# Nanobody replacements against a Panacea domain-containing protein from Helicobacter pylori

Target sequence: MKALDAAKILINLSLDNQKPITNLKLQKMLYIAQAESDSKLIKEDFQAWDYGPVIPDVYRNFCINGSTPITKREEIPNNKYRII

Starting nanobody, numbered sequentially along the chain: QVQLVESGGGLVQAGGSLRLACIASGRIPDDTLVAWFRQAPGKEREFVAAISWRKGTTYYGESVKGRFTISRDNAKNTVYLQMNRLKPEDTAVYFCAALRLVDLDDGDVILSVFWGQGTQVTVSS

A model of the two together, with the target as the first chain:
């Protein structure tokens, strides 16, 4: 799956359970999910940064939060339905 | 520790239907996301669908949207994947996973992931 979609799901899970996470924790959680799937879950490659493995596109998407927890619920395009 | 067992896989003709079940060995905590993934030989593992345990919020992969429906039965600690209008490209091993946010003693929050062993779905033309 795309890393950004996985990230948005994890953010929404964290908010729904009153456990907001930082951008750095989000990267660590994505790495754990990838490792537990035998490196088959996430399409994008991790890069080695000073604080650990990072997917740059996900990091850039949430870097506006700095070191503070992410508090904005995400809209996931593949979860949109046509309501007629 | 929660253990997950998948069932309901098998051989089906194109256009047919199957219903997968992901059965937990114990009570599923409210902060759990239960997800289905699939993997064909030589392919990447693909997200299929997910449901949050507390709110029942559903998520679908683009390739299965409109054909597959994820649901839960809280009383049975079970998540279902109803697969309709099956195509040969749906052939894969289907994995159930439970993703949980865990509070650590130092105030940190981590992700705990548990995978089932998988069930084979084969769709013949």
């Amino acid at each position: 799956m795309k890393a950004l979609d996985a990230a948005k799901i994890l953010i929404n899970l964290s908010l729904d359970n009153q456990k907001p996470i930082t951008n750095l924790k989000l990267q660590k959680m994505l790495y754990i999910a990838q490792a537990e799937s035998d490196s088959k879950l996430i399409k994008e490659d991790f890069q080695a940064w000073d604080y650990g493995p990072v997917i740059p596109d996900v990091y850039r998407n949430f870097c506006i939060n700095g070191s503070t927890p992410i508090t904005k619920r995400e809209e996931i395009p593949n979860n949109k339905y046509r309501i007629i | 520790q929660v253990q997950l067992v998948e069932s309901g896989g098998g051989l089906v003709q194109a256009g047919g239907s199957l219903r997968l079940a992901c059965i937990a060995s114990g009570r599923i905590p409210d902060d759990t996301l239960v997800a289905w993934f699939r993997q064909a030989p030589g392919k990447e593992r693909e997200f299929v669908a997910a449901i949050s345990w507390r709110k029942g919020t559903t998520y679908y992969g683009e390739s299965v949207k409109g054909r597959f429906t994820i649901s839960r039965d809280n009383a049975k600690n079970t998540v279902y994947l109803q697969m309709n209008r099956l195509k040969p490209e749906d052939t894969a091993v289907y994995f159930c996973a439970a993703l949980r946010l865990v509070d650590l003693d130092d105030g940190d929050v981590i992700l705990s992931v548990f995978w089932g062993q998988g069930t084979q779905v084969t769709v013949s033309s």

All structures and changes in binding described here are computational predictions, with no confirmation by measurement.

## Step 1: D103Q and L111F

With D103Q and L111F in CDR3, the nanobody underperforms the starting design in silico. Binder D103 forms a salt bridge with target K19, while binder L111 rests against the target's helical L10, M29 and A33. Glutamine gives up the charge and phenylalanine may crowd the hydrophobic patch, but the variant cannot be placed reliably, so its contacts are unknown. The start remains the working design.

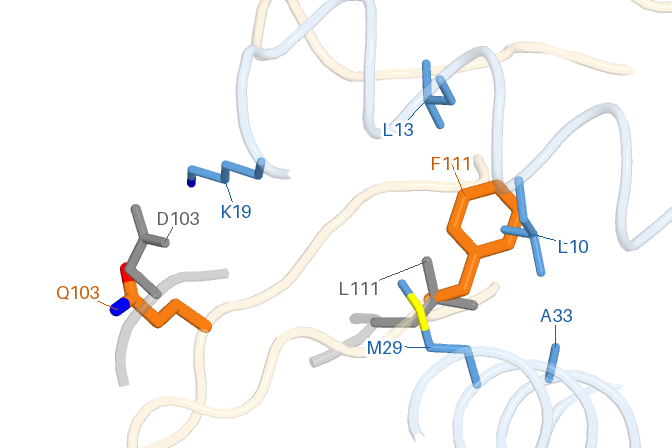
D103Q and L111F near target L10, L13, K19, M29 and A33, with old side chains gray, new ones orange and target residues blue. These views use one predicted model apiece and draw its polar contacts as dashes; the description keeps to bonds found in a majority of the models.

## Step 2: G107F and L111M

Pairing G107F with L111M also underperforms in silico, and neither is kept. Binder G107 only grazes target K25, but glycine may allow a CDR3 turn that phenylalanine resists. Methionine keeps position 111 hydrophobic while trading a branched side chain for a more flexible one. Again there is no trustworthy pose to check either idea.

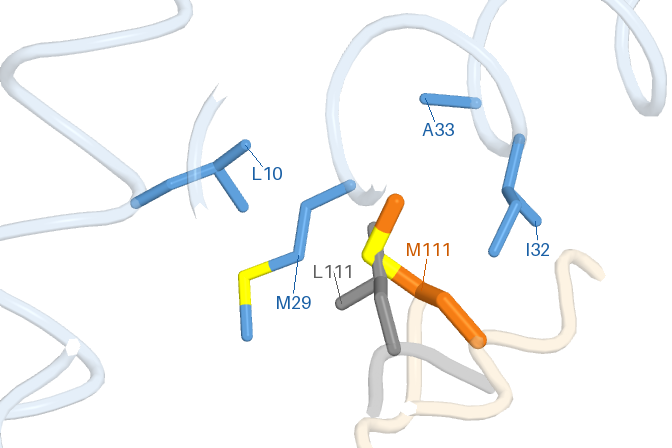
L111M beside target L10, M29, I32 and A33.

## Step 3: G107R and D108A

The G107R and D108A variant underperforms in silico and is set aside. Alanine removes the carboxylate that binder D108 pairs with target K25, and arginine adds positive charge near that lysine. Both seem electrostatically unfavorable, although the modelled placement is too uncertain to show the new contacts.

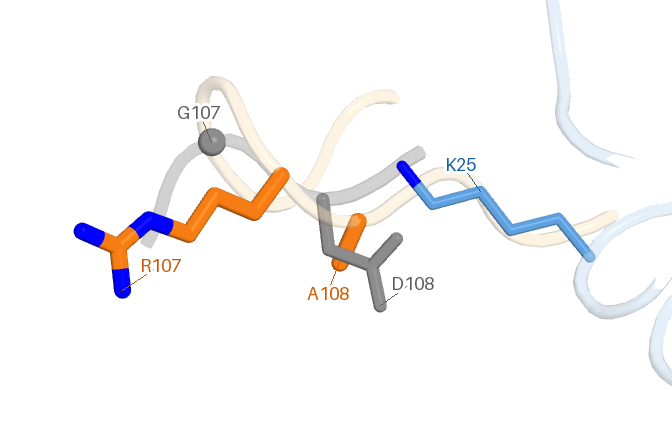
G107R and D108A near target K25.

## Step 4: T32S and L104D

T32S in CDR1 and L104D in CDR3 together outperform the start in silico by a wide margin, and both enter the working design. Their own contacts do not explain why: serine brushes target L13 as threonine did, and position 104 has no consistent partner before or after.

Elsewhere, binder framework R45 gains a backbone hydrogen bond to target S39 and contact with L41. Binder D108 settles against target K25, while binder D103 loses packing with K19 but keeps its salt bridge. Aspartate may suit an exposed position near these lysines better than leucine does, but neither replacement can be credited alone.

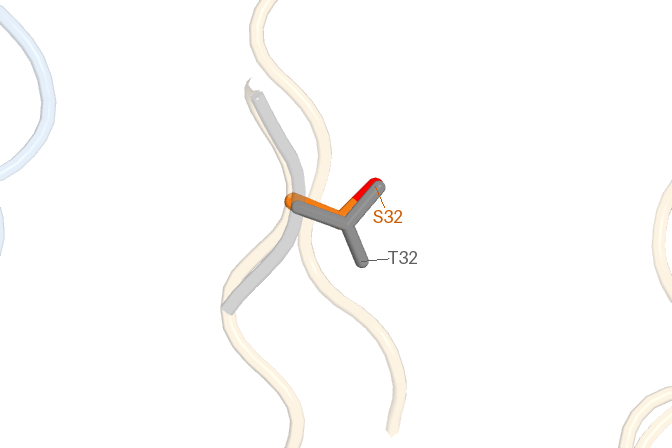
T32S, with no target residue near enough to be drawn.

## Step 5: P29K and K55V

Adding P29K and K55V gives a design that underperforms in silico, so both are dropped. Binder position 29 in CDR1 has no stable target contact as either residue. In CDR2, valine still touches target D16 but cannot reproduce the salt bridge made by K55. Binder T57 gains a hydrogen bond to target R73, while binder R54 loses one to N17. The missing charge pair is a plausible cost, as is losing proline's restraint on CDR1.

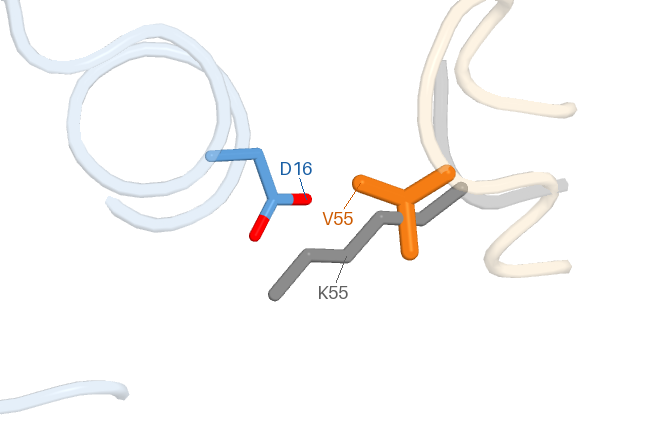
K55V next to target D16.

## Step 6: K55V and I110D

Combined with I110D in CDR3, K55V again underperforms in silico, leaving the working design unchanged. Binder I110 only skims target M29, whereas aspartate forms salt bridges with the helical K25 and K28. However, the D16 bridge is gone, as are the framework contacts of binder E44 with target K40 and binder R45 with S39 and L41. The new charge pairs apparently fail to cover these losses.

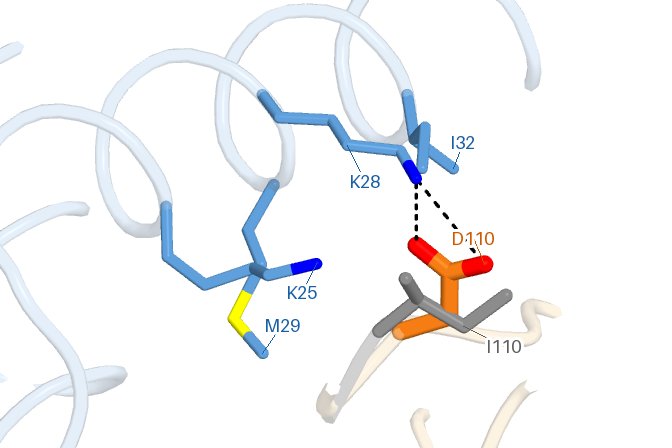
I110D among target K25, K28, M29 and I32.

## Step 7: K55L and T58E

The CDR2 pair K55L and T58E underperforms in silico and is not retained. Leucine, like valine, lies against target D16 without complementing its charge. Binder T58 has no regular partner, and glutamate reaches only loosely toward target N79 through R82. Binder D31 also loses its salt bridge to target K19, and binder L33 its contact with I9, so the cost may extend into CDR1.

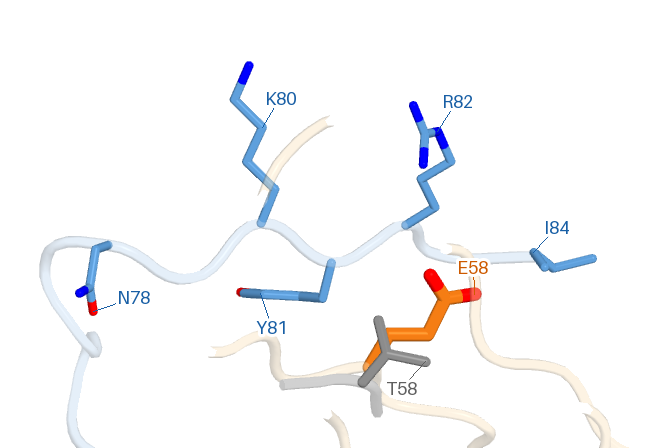
T58E near target N78, K80, Y81, R82 and I84.

## Step 8: K55G and I110E

With K55G and I110E, the design underperforms heavily in silico, and both are discarded. Glycine gives up the packing against target D16 as well as the salt bridge. Glutamate at 110 merely brushes target M29, without the lysine pairing that aspartate achieves. The framework's contacts with target S39 through L41 also thin out. Losing D16 entirely, with no compensating bridge, could explain the larger drop.

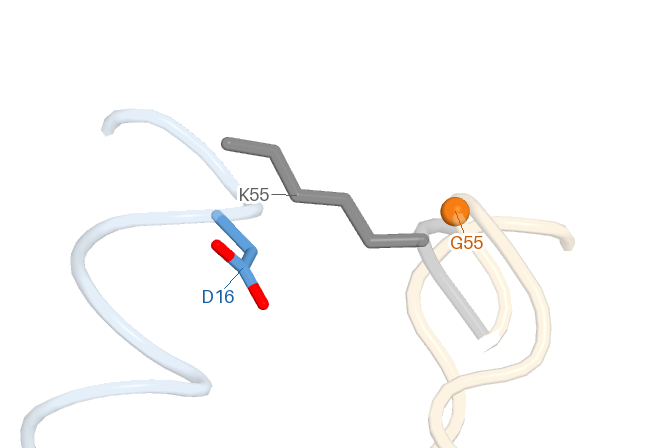
K55G opposite target D16.

## Step 9: V109D and I110Y

Replacing adjacent CDR3 residues through V109D and I110Y underperforms in silico, so the working design stands. Binder V109 nestles against target K19, I21 and M29, while aspartate leaves that site and only grazes I32. Tyrosine at 110 lies along target K25, K28 and M29, yet binder E44 and R45 lose their hold on S39 through L41. A carboxylate is probably a poor substitute in valine's largely nonpolar setting.

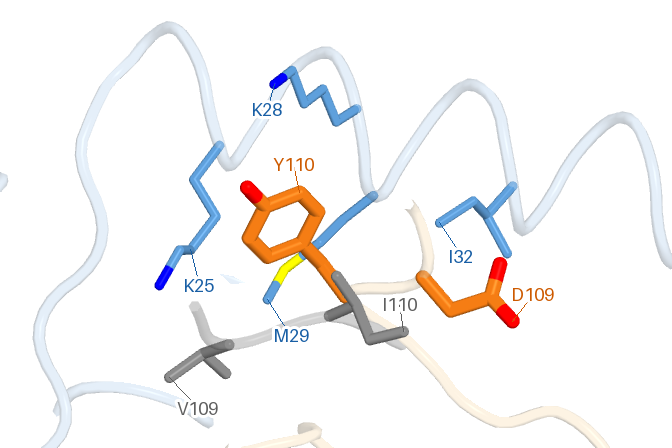
V109D and I110Y near target K25, K28, M29 and I32, with the old binder superimposed on the new pose.

## Step 10: K55R and D104R

K55R with D104R underperforms in silico, and neither is adopted. Arginine at 55 preserves the salt bridge to target D16 but sits close to the like-charged target R73. Position 104 still has no persistent contact, though binder D108 loses packing with target K25 and binder V109 with I21. Reversing a charge near the target's lysines may unsettle CDR3. Keeping the D16 bridge is evidently not enough here.

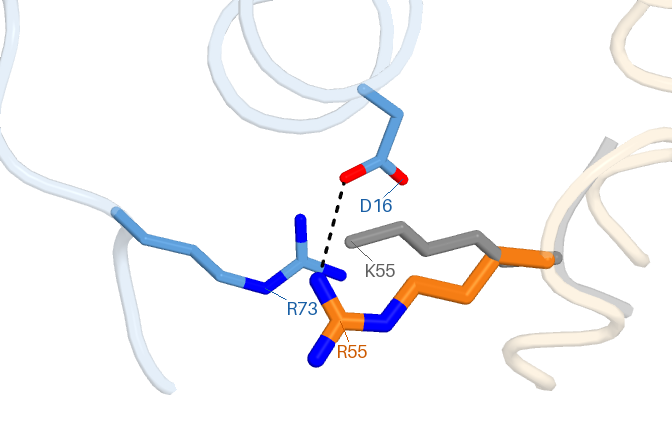
K55R with target D16 and R73.

## Step 11: D31N and I110D

The combination of D31N and I110D underperforms in silico and is left behind. Asparagine maintains binder position 31's contact with target N17 but forfeits the salt bridge to K19. Aspartate at 110 pairs with target K28, and once more the framework's hydrogen bond to S39 and contact with L41 disappear. That loss has accompanied each replacement of I110, suggesting that isoleucine helps set the binder's orientation.

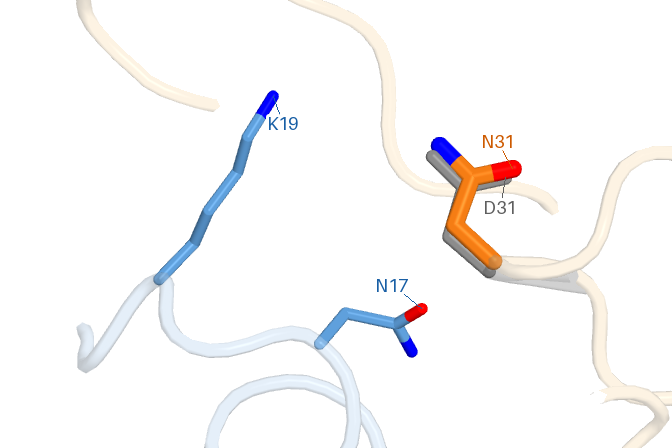
D31N beside target N17 and K19.

## Step 12: R54P and Y59L

R54P and Y59L, both in CDR2, underperform by a large margin in silico and are not carried forward. Binder R54 donates a hydrogen bond to target N17, and binder Y59 covers the hydrophobic I9 and I76. Proline cannot donate that bond and constrains the backbone, while leucine lacks tyrosine's broad ring. With no dependable pose, these remain only possible causes.

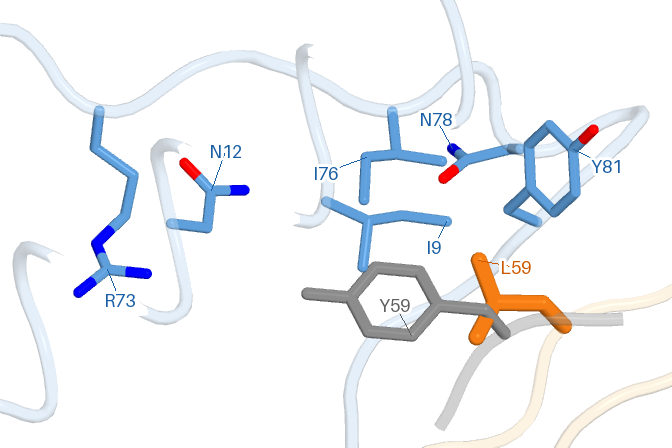
Y59L near target I9, N12, R73, I76, N78 and Y81.

## Step 13: R54K and L99F

Together, R54K and L99F outperform the working design in silico, and both join it. Lysine at 54 exchanges arginine's hydrogen bond to target N17 for bonds to the backbone of D16 and to Q18, where a helix gives way to a loop. An amino group may fit these acceptors well. In CDR3, L99 lightly touches target L10, and phenylalanine just as lightly touches L13 and A33. The clearer contact change is at 54, but the effects are not separated.

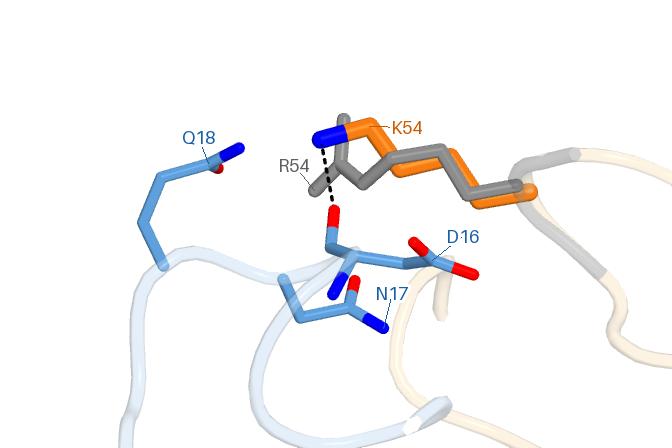
R54K with target D16, N17 and Q18.

## Step 14: D31N and K54G

Against this updated working design, D31N with K54G underperforms sharply in silico, and both are dropped. Binder position 31 again loses the bridge to target K19, and glycine abandons the hydrogen bonds to D16 and Q18. Binder Q39 and R45 also lose their bonds to target S39. Stripping polar anchors from neighboring target residues probably loosens that whole edge of the interface.

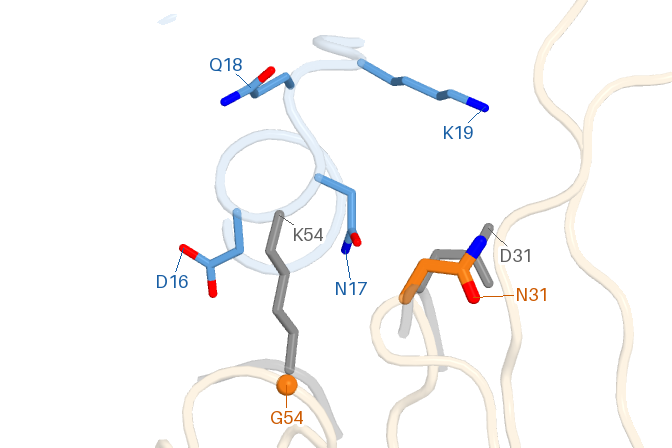
D31N and K54G facing target D16, N17, Q18 and K19.

## Step 15: L101F and L111F

The CDR3 replacements L101F and L111F underperform greatly in silico, so the leucines stay. Binder L101 fits among target L13, S14, K19 and M29, but phenylalanine retains only L13 and M29. At 111, the ring keeps target L10 and M29 and loses A33. Framework bonds to target S39 vanish, and binder R45 approaches the like-charged K40. The rigid rings seem to fit this helical surface less closely than leucine.

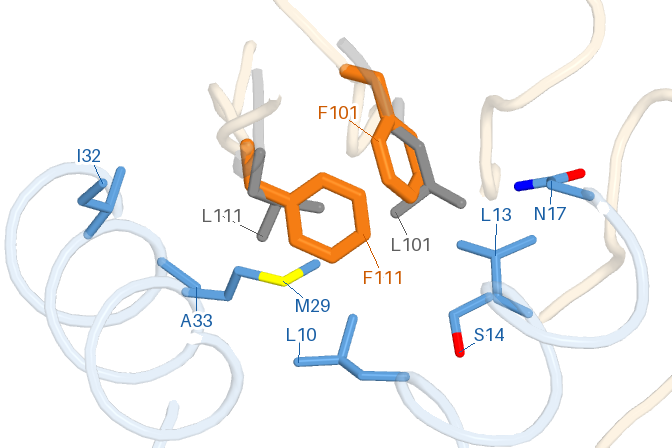
L101F and L111F against target L10, L13, S14, N17, M29, I32 and A33.

## Step 16: P29K and I110D

P29K paired with I110D underperforms in silico, and the working design holds. Lysine at 29 again finds no lasting partner. Aspartate at 110 replaces light contact with target K28 and M29 by a salt bridge to K28, and binder D104 now pairs with target K25. Yet binder Q39, E44 and R45 lose their earlier contacts with target S39 and K40, which may outweigh the added bridges.

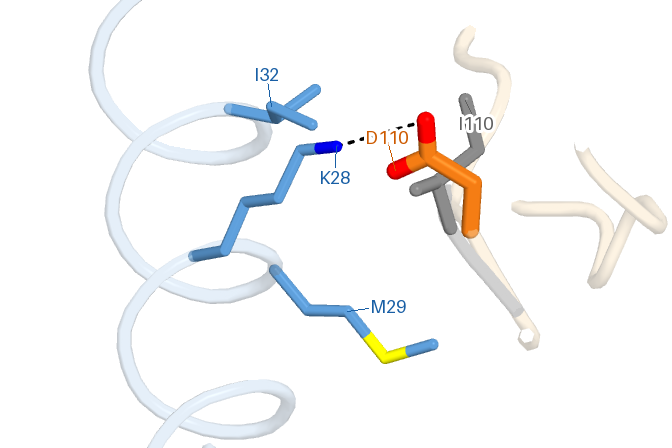
I110D near target K28, M29 and I32.

## What the predictions favor

The best design carries T32S, R54K, L99F and L104D. It far outperforms the start in silico, and its modelled interface is moderately confident.

Its sequence is: QVQLVESGGGLVQAGGSLRLACIASGRIPDDSLVAWFRQAPGKEREFVAAISWKKGTTYYGESVKGRFTISRDNAKNTVYLQMNRLKPEDTAVYFCAAFRLVDDDDGDVILSVFWGQGTQVTVSS

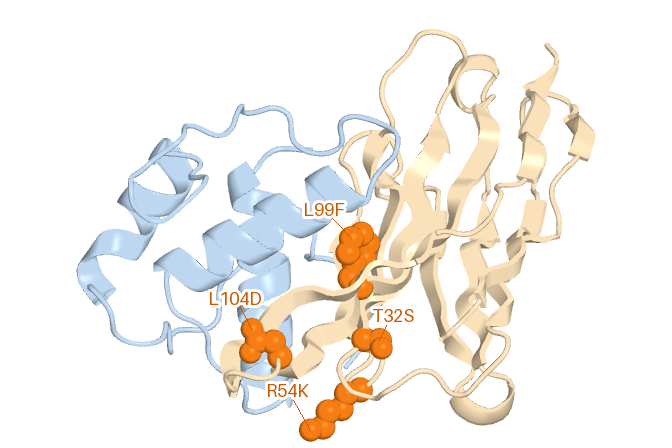
The whole final complex, with the target pale blue, the binder pale orange and the changed side chains as orange spheres.

The predictions favor an aliphatic center, with binder L101, V109 and L111 around target M29 and nearby L10, L13, I21 and A33. Binder L33 and the aromatic Y59 extend that cover to target I9 and I76. At the rim they favor complementary polar groups: binder D31 and D103 for target K19, D108 for K25, K55 for D16, and a donor such as K54 for the D16 backbone and Q18. The framework contributes too, with binder Q39, E44, R45 and W115 meeting target E36 through L41.

Because the replacements come in pairs, individual preferences remain inferences. With that caveat, the predictions argue against aromatic rings at binder 101 and 111, neutralizing the rim charges, and replacing G107 or I110. New salt bridges from position 110 look attractive locally, but each comes with lost framework contacts and weaker predicted binding.